# Reading a minibinder's interface with a pentapeptide repeat protein

Our starting design is an 87-residue minibinder that lays its β-strands against the strands and loops of a pentapeptide repeat-containing protein from Oscillatoriales.

Target sequence: MDAEELLKRYASGERDFSGINLRRVHLEGSNLNGINLSGTELYDARLKNVNLSGANLSGADMNSSTLEQVQLNNANLSKANLCYTTTKDSSLKRVNLEGAMLAEAGMFTVDLEGANLKKVILDEAGFSDCNLRDAIFDDHNWWRRCYVKNTIMPGGTPLTNEIED

Starting design: MRSLPVYFFLRDENGSRKRRRAPADESEIPAKVLAVARELLPDVSLDSLLSSDDIRDFRYADPNGRRLLVKVVRDGDDVFIRAFPER

Structure prediction before any mutation:
Amino acid sequence: MDAEELLKRYASGERDFSGINLRRVHLEGSNLNGINLSGTELYDARLKNVNLSGANLSGADMNSSTLEQVQLNNANLSKANLCYTTTKDSSLKRVNLEGAMLAEAGMFTVDLEGANLKKVILDEAGFSDCNLRDAIFDDHNWWRRCYVKNTIMPGGTPLTNEIED
Amino acid sequence: MRSLPVYFFLRDENGSRKRRRAPADESEIPAKVLAVARELLPDVSLDSLLSSDDIRDFRYADPNGRRLLVKVVRDGDDVFIRAFPER
């Protein structure tokens, strides 16, 4: 399914697009709030200025995708594959990322306040200029395997773990 | 003096992840960004790296058939260069 067809069906009132193939889709300036994209194939997708608030993206394969100016507040990304993603200038407040794969994901200027990050895989993930206030992790040393710069940690204290040479 | 730090996530010959910050002299920053990018993208131009877009993707296949997705991210005063295997 291409972007034009997706947007047309969503505008007609359809909300269940679970399991569809959206590999390398480009979406810009769209409102898809509350859409069901669970289990979708979103490999190498590019989303810019898209509203996905309250969307269901559980189990989606978003490997290598780019998300810029995306609204994902209250979205479900549990068990999603977000490895190698780039997320910038985006809001993920209270997002459910439980069990998601974030290995080598990069987040730049992202609001993750209150996000559920239990059971995430974070090896070599990066957080720059992010807000993780009240985010929930089940490993209190999670940040030691990550790149962290100018980021508000779950307890509200800023951290940079970069070593300057 | 202002600086535009450049960070990249490459692996060394032992598989260890590297994080580097470019020198602080602003006059050197475009040359430093280009030099770092050319470790992975030998023919890349500075204009393509520093376009008005905040996120740029480059796809590279070296002579040995290794395929990489290289993402250049501008976030405020920072430039991040990240490289991943392409699936």

The binder's Tyr7, Phe9, Phe80 and Phe84 meet aromatic residues on the target, while its arginines and aspartates face a mixture of charges. All structures here are computed, and every verdict on binding is a prediction drawn from a modelled interface, with nothing measured.

Each variant is built on the best design so far, the incumbent, and compared with it. Mutated residues always belong to the binder, and their contact partners to the target.

## 1. p.Asp78Ser

Asp78, on strand 6, forms a salt bridge with the target's Lys149. What happens when serine takes its place?

Prediction: Modelled binding is essentially unchanged, and the starting design stays the incumbent. Ser78 only grazes Lys149. Either the bridge contributes little, or new contacts offset its loss, such as binder Arg21 pairing with target Asp165.

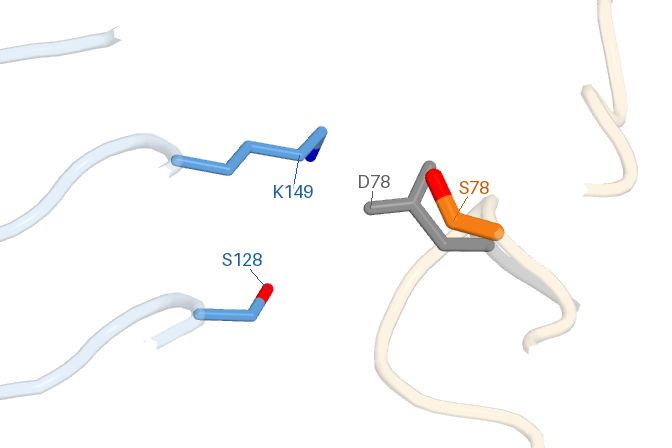
p.Asp78Ser beside target Ser128 and Lys149, with the old side chain gray, the new one orange and target residues blue. The close-ups each come from a single predicted structure, whose polar contacts are dashed; the text counts only contacts that most of the models share.

## 2. p.Val73Glu + p.Phe80Arg

Val73 on strand 5 rests against the target's Lys88 and Phe108, and Phe80 on strand 6 against Phe108 and Tyr147. How do charged side chains fare here?

Prediction: The modelled interface deteriorates sharply, and no reliable pose emerges. Both mutations remove nonpolar cover from Phe108, a plausible cause, though their effects cannot be separated.

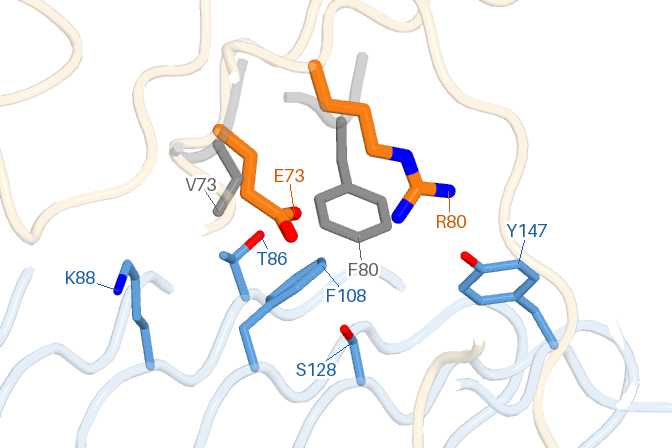
p.Val73Glu + p.Phe80Arg, overlaid on the incumbent's pose, near target Lys88, Phe108 and Tyr147.

## 3. p.Arg19Met + p.Arg74Asp + p.Phe80Asn

Arg19 on strand 2 hydrogen-bonds to the backbone of target Cys146, Arg74 on strand 5 brushes Lys88, and Phe80 contacts Phe108 and Tyr147. What do these three replacements do?

Prediction: The variant is far less likely to bind, by the model, which cannot place it with confidence. Losing the Phe80 ring is a shared suspect with variant 2, but either arginine mutation could contribute.

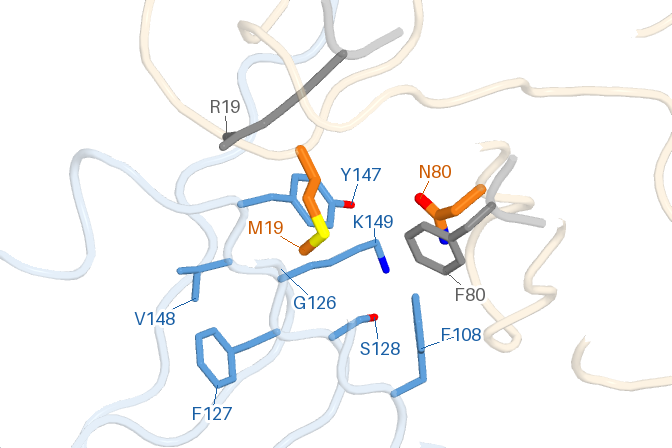
p.Arg19Met and p.Phe80Asn, overlaid on the incumbent's pose, near target Phe108, Tyr147 and Lys149.

## 4. p.Ile55Glu

Ile55, on strand 4, nestles among the target's Thr66, Glu68, Thr86 and Lys88. How does glutamate suit these polar neighbours?

Prediction: The mutation is predicted to impair binding. Glu55 loses that packing and puts its negative charge near Glu68. Even polar residues offer carbon surfaces to pack against, and isoleucine probably uses them without incurring repulsion.

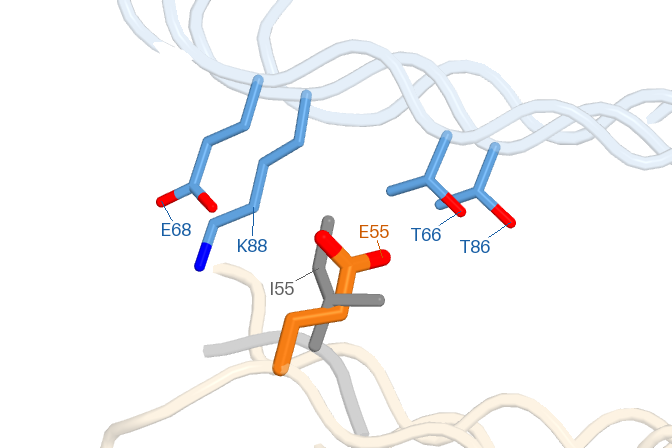
p.Ile55Glu among target Thr66, Glu68, Thr86 and Lys88.

## 5. p.Asp57Leu

Asp57, on strand 4, makes a salt bridge with the target's Arg46 and also lies near Asp44. What follows from removing its charge?

Prediction: The modelled interface improves, and this variant becomes the incumbent. Leu57 packs against Arg46, while binder Arg11 and Ser52 gain hydrogen bonds to target Tyr84 and Glu68, respectively. Relief from repulsion by Asp44, together with the new packing, apparently outweighs the lost bridge.

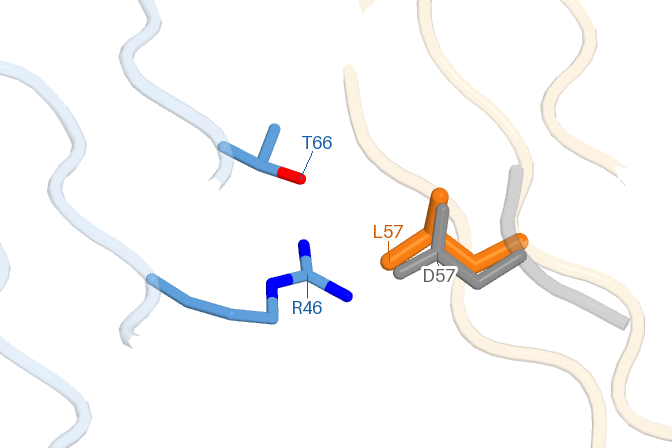
p.Asp57Leu beside target Arg46 and Thr66.

## 6. p.Leu57Phe + p.Lys71Pro

Leu57 leans on the target's Arg46. Lys71, on strand 5, hydrogen-bonds to Thr86 and the backbones of Ser64 and Tyr84. What do phenylalanine and proline bring?

Prediction: The pair is predicted to destabilize the complex severely, leaving its pose uncertain. Proline cannot make lysine's side-chain bonds and lacks the backbone NH used in strand pairing. That could suffice, so phenylalanine's own effect remains unknown.

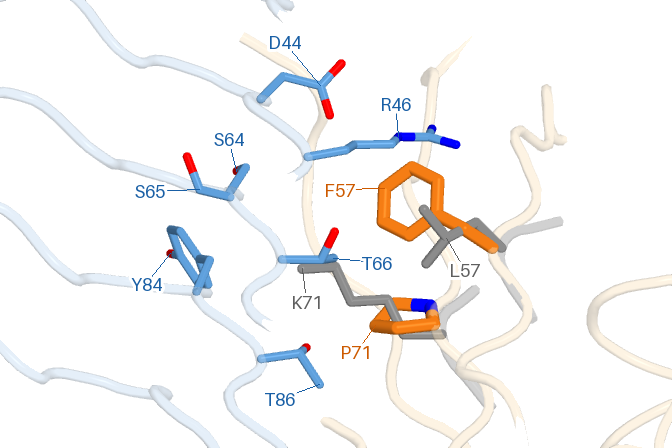
p.Leu57Phe + p.Lys71Pro near target Arg46, Ser64, Tyr84 and Thr86.

## 7. p.Asp53Phe + p.Phe84Ile + p.Arg87Tyr

Loop residue Asp53 pairs with the target's Lys48, close to Glu68. Binder Phe84, on strand 6, lies against target Tyr84, and Arg87 skims Tyr43. How does rearranging the aromatics play out?

Prediction: Binding is predicted to diminish greatly, with no dependable placement of the binder. Losing ring-to-ring contact with Tyr84 may matter, but this variant cannot apportion the blame.

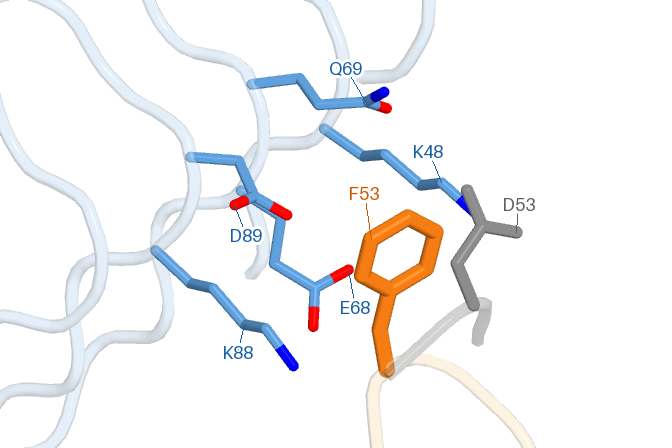
p.Asp53Phe near target Lys48, Glu68 and Lys88.

## 8. p.Asp53Glu + p.Asp75Asn

Asp53 sits by the target's Lys48 and Glu68. Asp75, on strand 5, bridges to Lys88, touches Phe108 and hydrogen-bonds to Thr109 and Ser128, with Asp129 nearby. What comes of lengthening one acid and neutralizing the other?

Prediction: Together they are predicted to boost binding, and both pass into the new incumbent. Glu53 has no persistent partner. Asn75 packs against Lys88 and Phe108 and hydrogen-bonds to Thr109 and Asp129. Each position sheds a salt bridge along with a like-charge contact, so either could supply the gain through reduced repulsion.

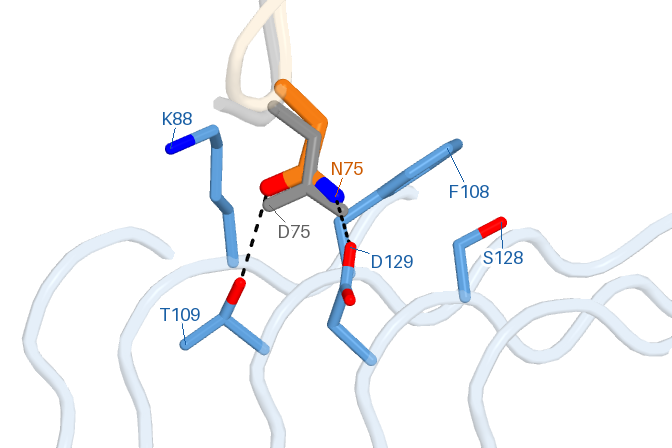
p.Asp75Asn among target Lys88, Phe108, Thr109, Ser128 and Asp129.

## 9. p.Leu69Pro + p.Arg74Gly

These strand 5 residues make only glancing contact, Leu69 with the target's Ser64 and Arg74 with Lys88. What is the effect of proline and glycine?

Prediction: The model finds this variant much less likely to bind and settles on no convincing pose. Such slight contacts do not explain the result. Proline and glycine both tend to weaken β-strands, so the binder's own structure may suffer.

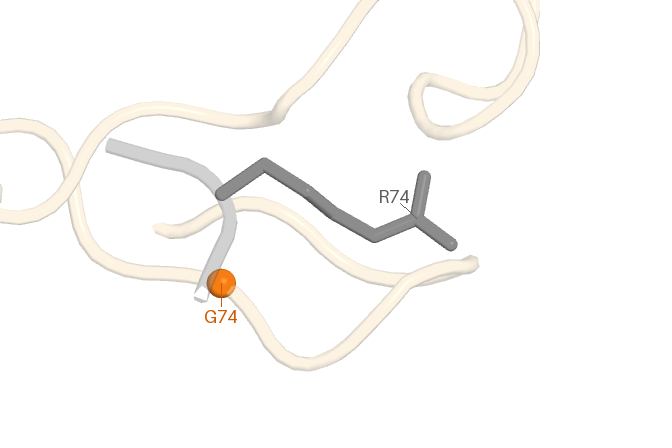
p.Arg74Gly, overlaid on the incumbent's pose, with no target residue near enough to draw.

## 10. p.Asp54Ser + p.Asp62Asn + p.Phe84His

Loop residue Asp54 pairs with the target's Lys88 but lies near Asp89. Asp62, on strand 4, has no regular partner, and binder Phe84 contacts target Tyr84. How do two fewer acids and a polar ring compare?

Prediction: The combination is predicted to stabilize the complex, and all three mutations are carried forward. Ser54 still touches Lys88 and hydrogen-bonds to Glu68. His84 keeps the Tyr84 packing and adds a hydrogen bond to Ser64, while Asn62 remains unengaged. Less repulsion and the added bonds may both help, but no mutation can be credited alone.

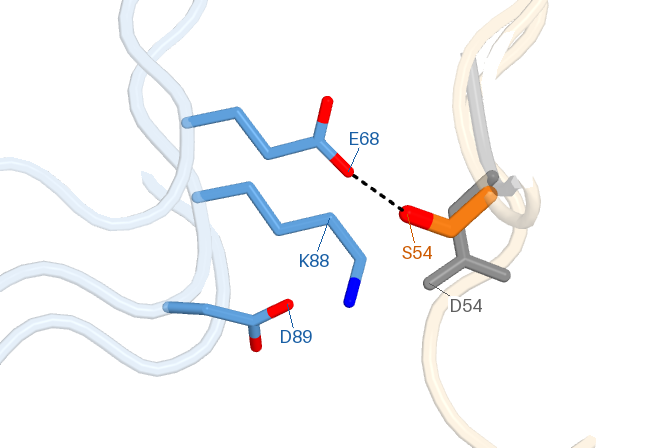
p.Asp54Ser near target Glu68, Lys88 and Asp89.

## 11. p.Asn75Tyr

Asn75 now touches the target's Lys88 and Phe108 and hydrogen-bonds to Thr109, Ser128 and Asp129. What does a larger, aromatic side chain do here?

Prediction: The modelled interface deteriorates. Tyr75 packs against Phe108, Ser128 and Asp129 and keeps the bonds to Thr109 and Asp129, but loses the Ser128 bond and the Lys88 contact. Binder Ser52 and Ser54 also release target Glu68, suggesting that the extra bulk disturbs the surrounding fit.

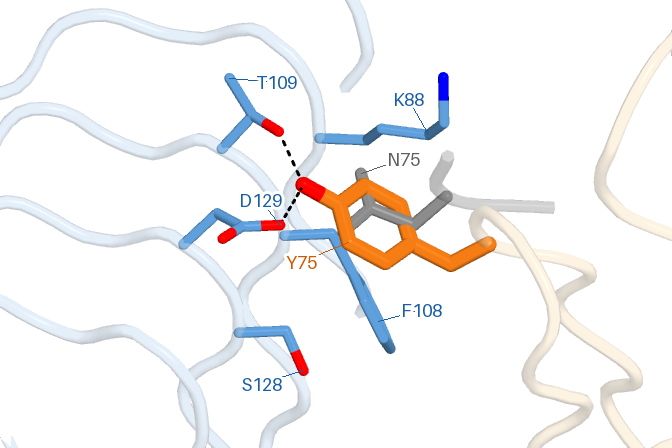
p.Asn75Tyr among target Lys88, Phe108, Thr109, Ser128 and Asp129.

## 12. p.Tyr7Arg + p.Arg21Lys

Tyr7, on strand 1, lies against the target's Tyr147 and hydrogen-bonds to Lys149. Arg21, on strand 2, pairs with Glu162. How do arginine and lysine serve in their places?

Prediction: The pair is predicted to impair binding heavily. The binder shifts, and although Arg7 still touches Tyr147, the Lys149 bond disappears and Lys21 finds no lasting partner. Either loss could be responsible.

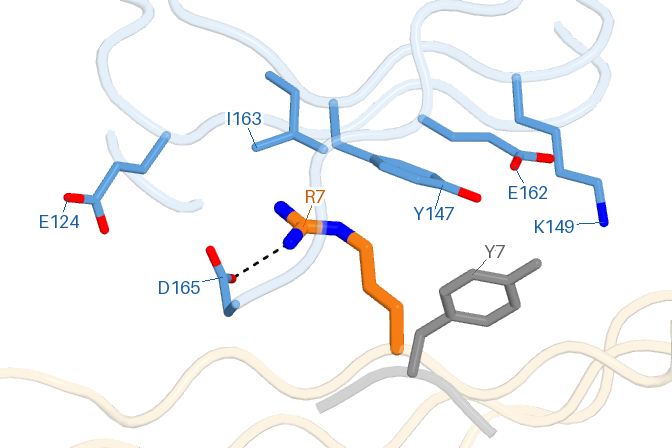
p.Tyr7Arg near target Tyr147, Lys149 and Glu162.

## 13. p.Arg21Lys + p.Asp43Gly

Arg21 bridges to the target's Glu162, whereas the binder's loop residue Asp43 has no consistent contact. What happens when Lys21 comes with Gly43?

Prediction: Modelled binding holds about level, and the incumbent stays. Neither new residue engages the target steadily. The Glu162 bridge thus looks dispensable, which points to p.Tyr7Arg as the main problem in variant 12.

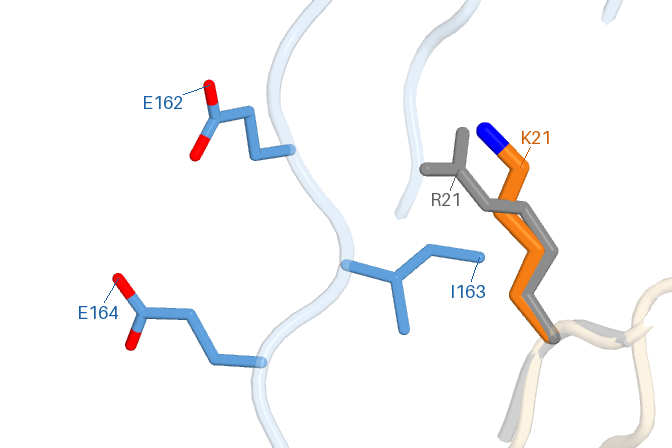
p.Arg21Lys near target Glu162, Ile163 and Glu164.

## 14. p.Tyr7Arg + p.Arg59His + p.Arg74Lys

Tyr7 contacts the target's Tyr147 and Lys149. Arg59, on strand 4, pairs with Asp44 near Arg24 and Arg46, and Arg74 grazes Lys88. Where does this combination land?

Prediction: The modelled interface deteriorates markedly. Arg7 touches Tyr147 and gains a bridge to Glu162, His59 hydrogen-bonds to Asp44 and Arg46, and Lys74 remains peripheral. As in variant 12, the Lys149 bond goes and binder Phe9 loses target Ile163. The repetition implicates Arg7, though His59 may contribute.

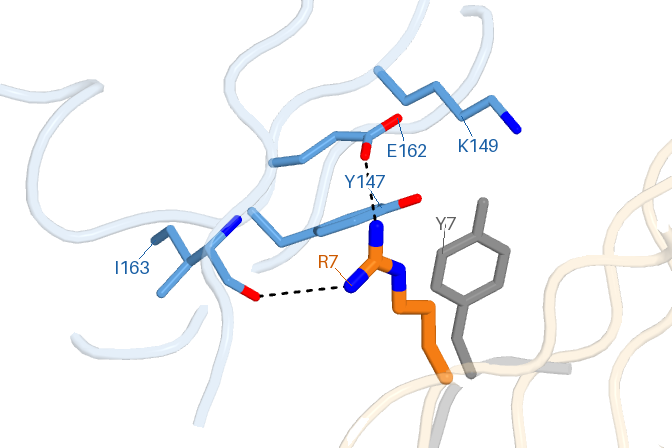
p.Tyr7Arg beside target Tyr147, Lys149, Glu162 and Ile163.

## 15. p.Leu50Asp + p.Arg74Lys

Leu50, on strand 3, rests against the target's Arg46, while Arg74 hardly reaches Lys88. How does an acid beside Arg46 fare, accompanied by Lys74?

Prediction: The variant is about as likely to bind, by the model, so the incumbent remains. Asp50 forms a salt bridge with Arg46, apparently an even trade for the packing. Lys74 again makes little contact, and seems an unlikely culprit in variant 14.

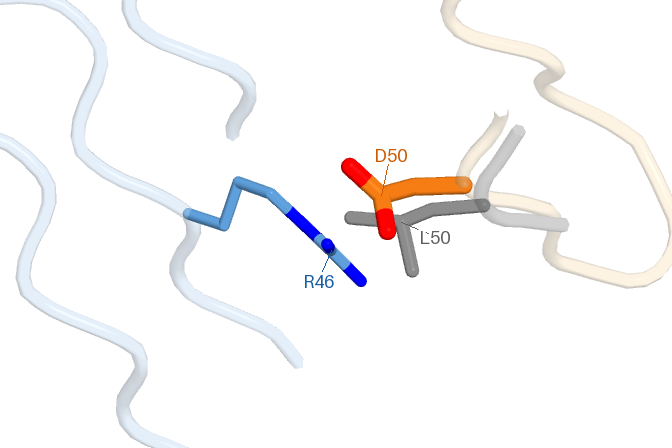
p.Leu50Asp beside target Arg46.

## 16. p.Leu57Glu + p.Phe80Lys + p.Arg87Gln

Leu57 contacts the target's Arg46, and Phe80 contacts Phe108 and Tyr147. Terminal Arg87, near Arg23, pairs with Asp61 and meets Tyr43 through packing and a backbone hydrogen bond. What do these replacements yield?

Prediction: They are predicted to destabilize the complex greatly, and no trustworthy pose results. The variant returns an acid to position 57, removes the Phe80 ring and gives up the charge that pairs with Asp61. Any of these could matter.

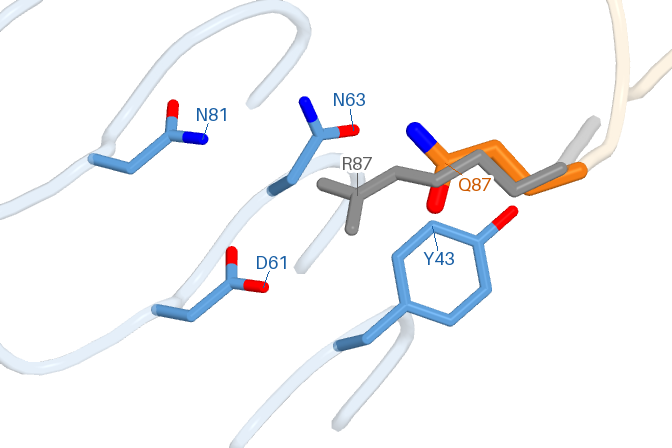
p.Arg87Gln near target Tyr43, Asp61, Asn63 and Asn81.

## 17. p.Leu69His + p.Arg74Asn + p.Glu86Trp

Leu69 brushes the target's Asp44 and Ser64, and Arg74 brushes Lys88. The binder's loop residue Glu86 pairs with Arg24, close to Asp44. What do histidine, asparagine and tryptophan make of these sites?

Prediction: Binding is predicted to diminish, and the incumbent stays. His69 packs against Asp44, Trp86 against Arg24 and Asp44, and Asn74 remains marginal. The new packing may not repay the lost Arg24 bridge, or the hydrogen bonds lost from binder Tyr7 to target Lys149 and from binder Lys71 to target Thr86.

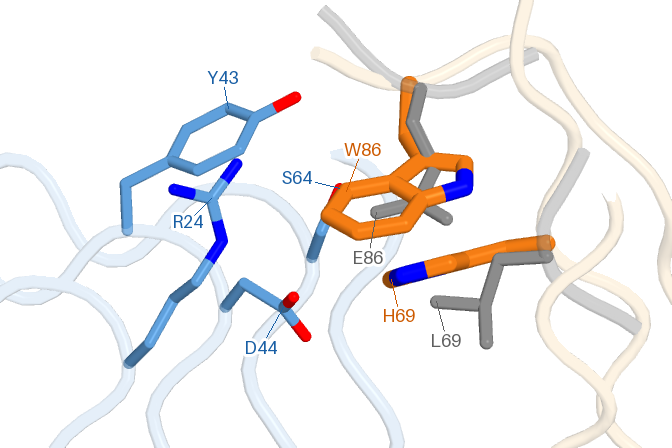
p.Leu69His and p.Glu86Trp near target Arg24, Tyr43, Asp44 and Ser64.

## What the target asks of a binder

The best design is variant 10, carrying p.Asp53Glu + p.Asp54Ser + p.Asp57Leu + p.Asp62Asn + p.Asp75Asn + p.Phe84His. It is predicted to bind far better than the starting design, with a confidently modelled interface.

Final design: MRSLPVYFFLRDENGSRKRRRAPADESEIPAKVLAVARELLPDVSLDSLLSSESIRLFRYANPNGRRLLVKVVRNGDDVFIRAHPER

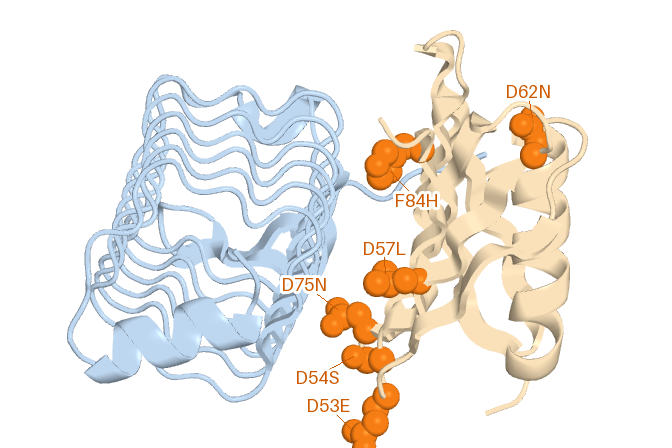
The whole final complex, with the target pale blue, the binder pale orange and side chains that differ from the start as orange spheres.

The predictions favor aromatic and nonpolar cover for the target's Phe108 and Tyr147, supplied by binder Tyr7, Phe9, Val73 and Phe80. Every variant replacing Tyr7 or Phe80 fares much worse in the model, though always with other mutations present. Single mutations support aliphatic side chains over acids at binder positions 55 and 57, against the target's Thr66, Glu68, Lys88 and Arg46.

Where target charges are mixed, the predictions lean toward compact, neutral hydrogen bonders such as binder Ser54 and Asn75. The best design also has His84 against target Tyr84, Lys71 bonding to the target's backbone and threonines, and Arg59, Glu86 and Arg87 pairing with target Asp44, Arg24 and Asp61, respectively. The salt bridges from binder positions 21 and 78 appear optional, and position 50 accepts leucine or aspartate.

The predictions argue against tyrosine's bulk at binder position 75 and, less directly, against proline or glycine in strand 5. Above all, they discourage binder acids that reach a target lysine or arginine while also sitting beside one of the target's own acids, as at positions 54, 57 and 75 of the starting design.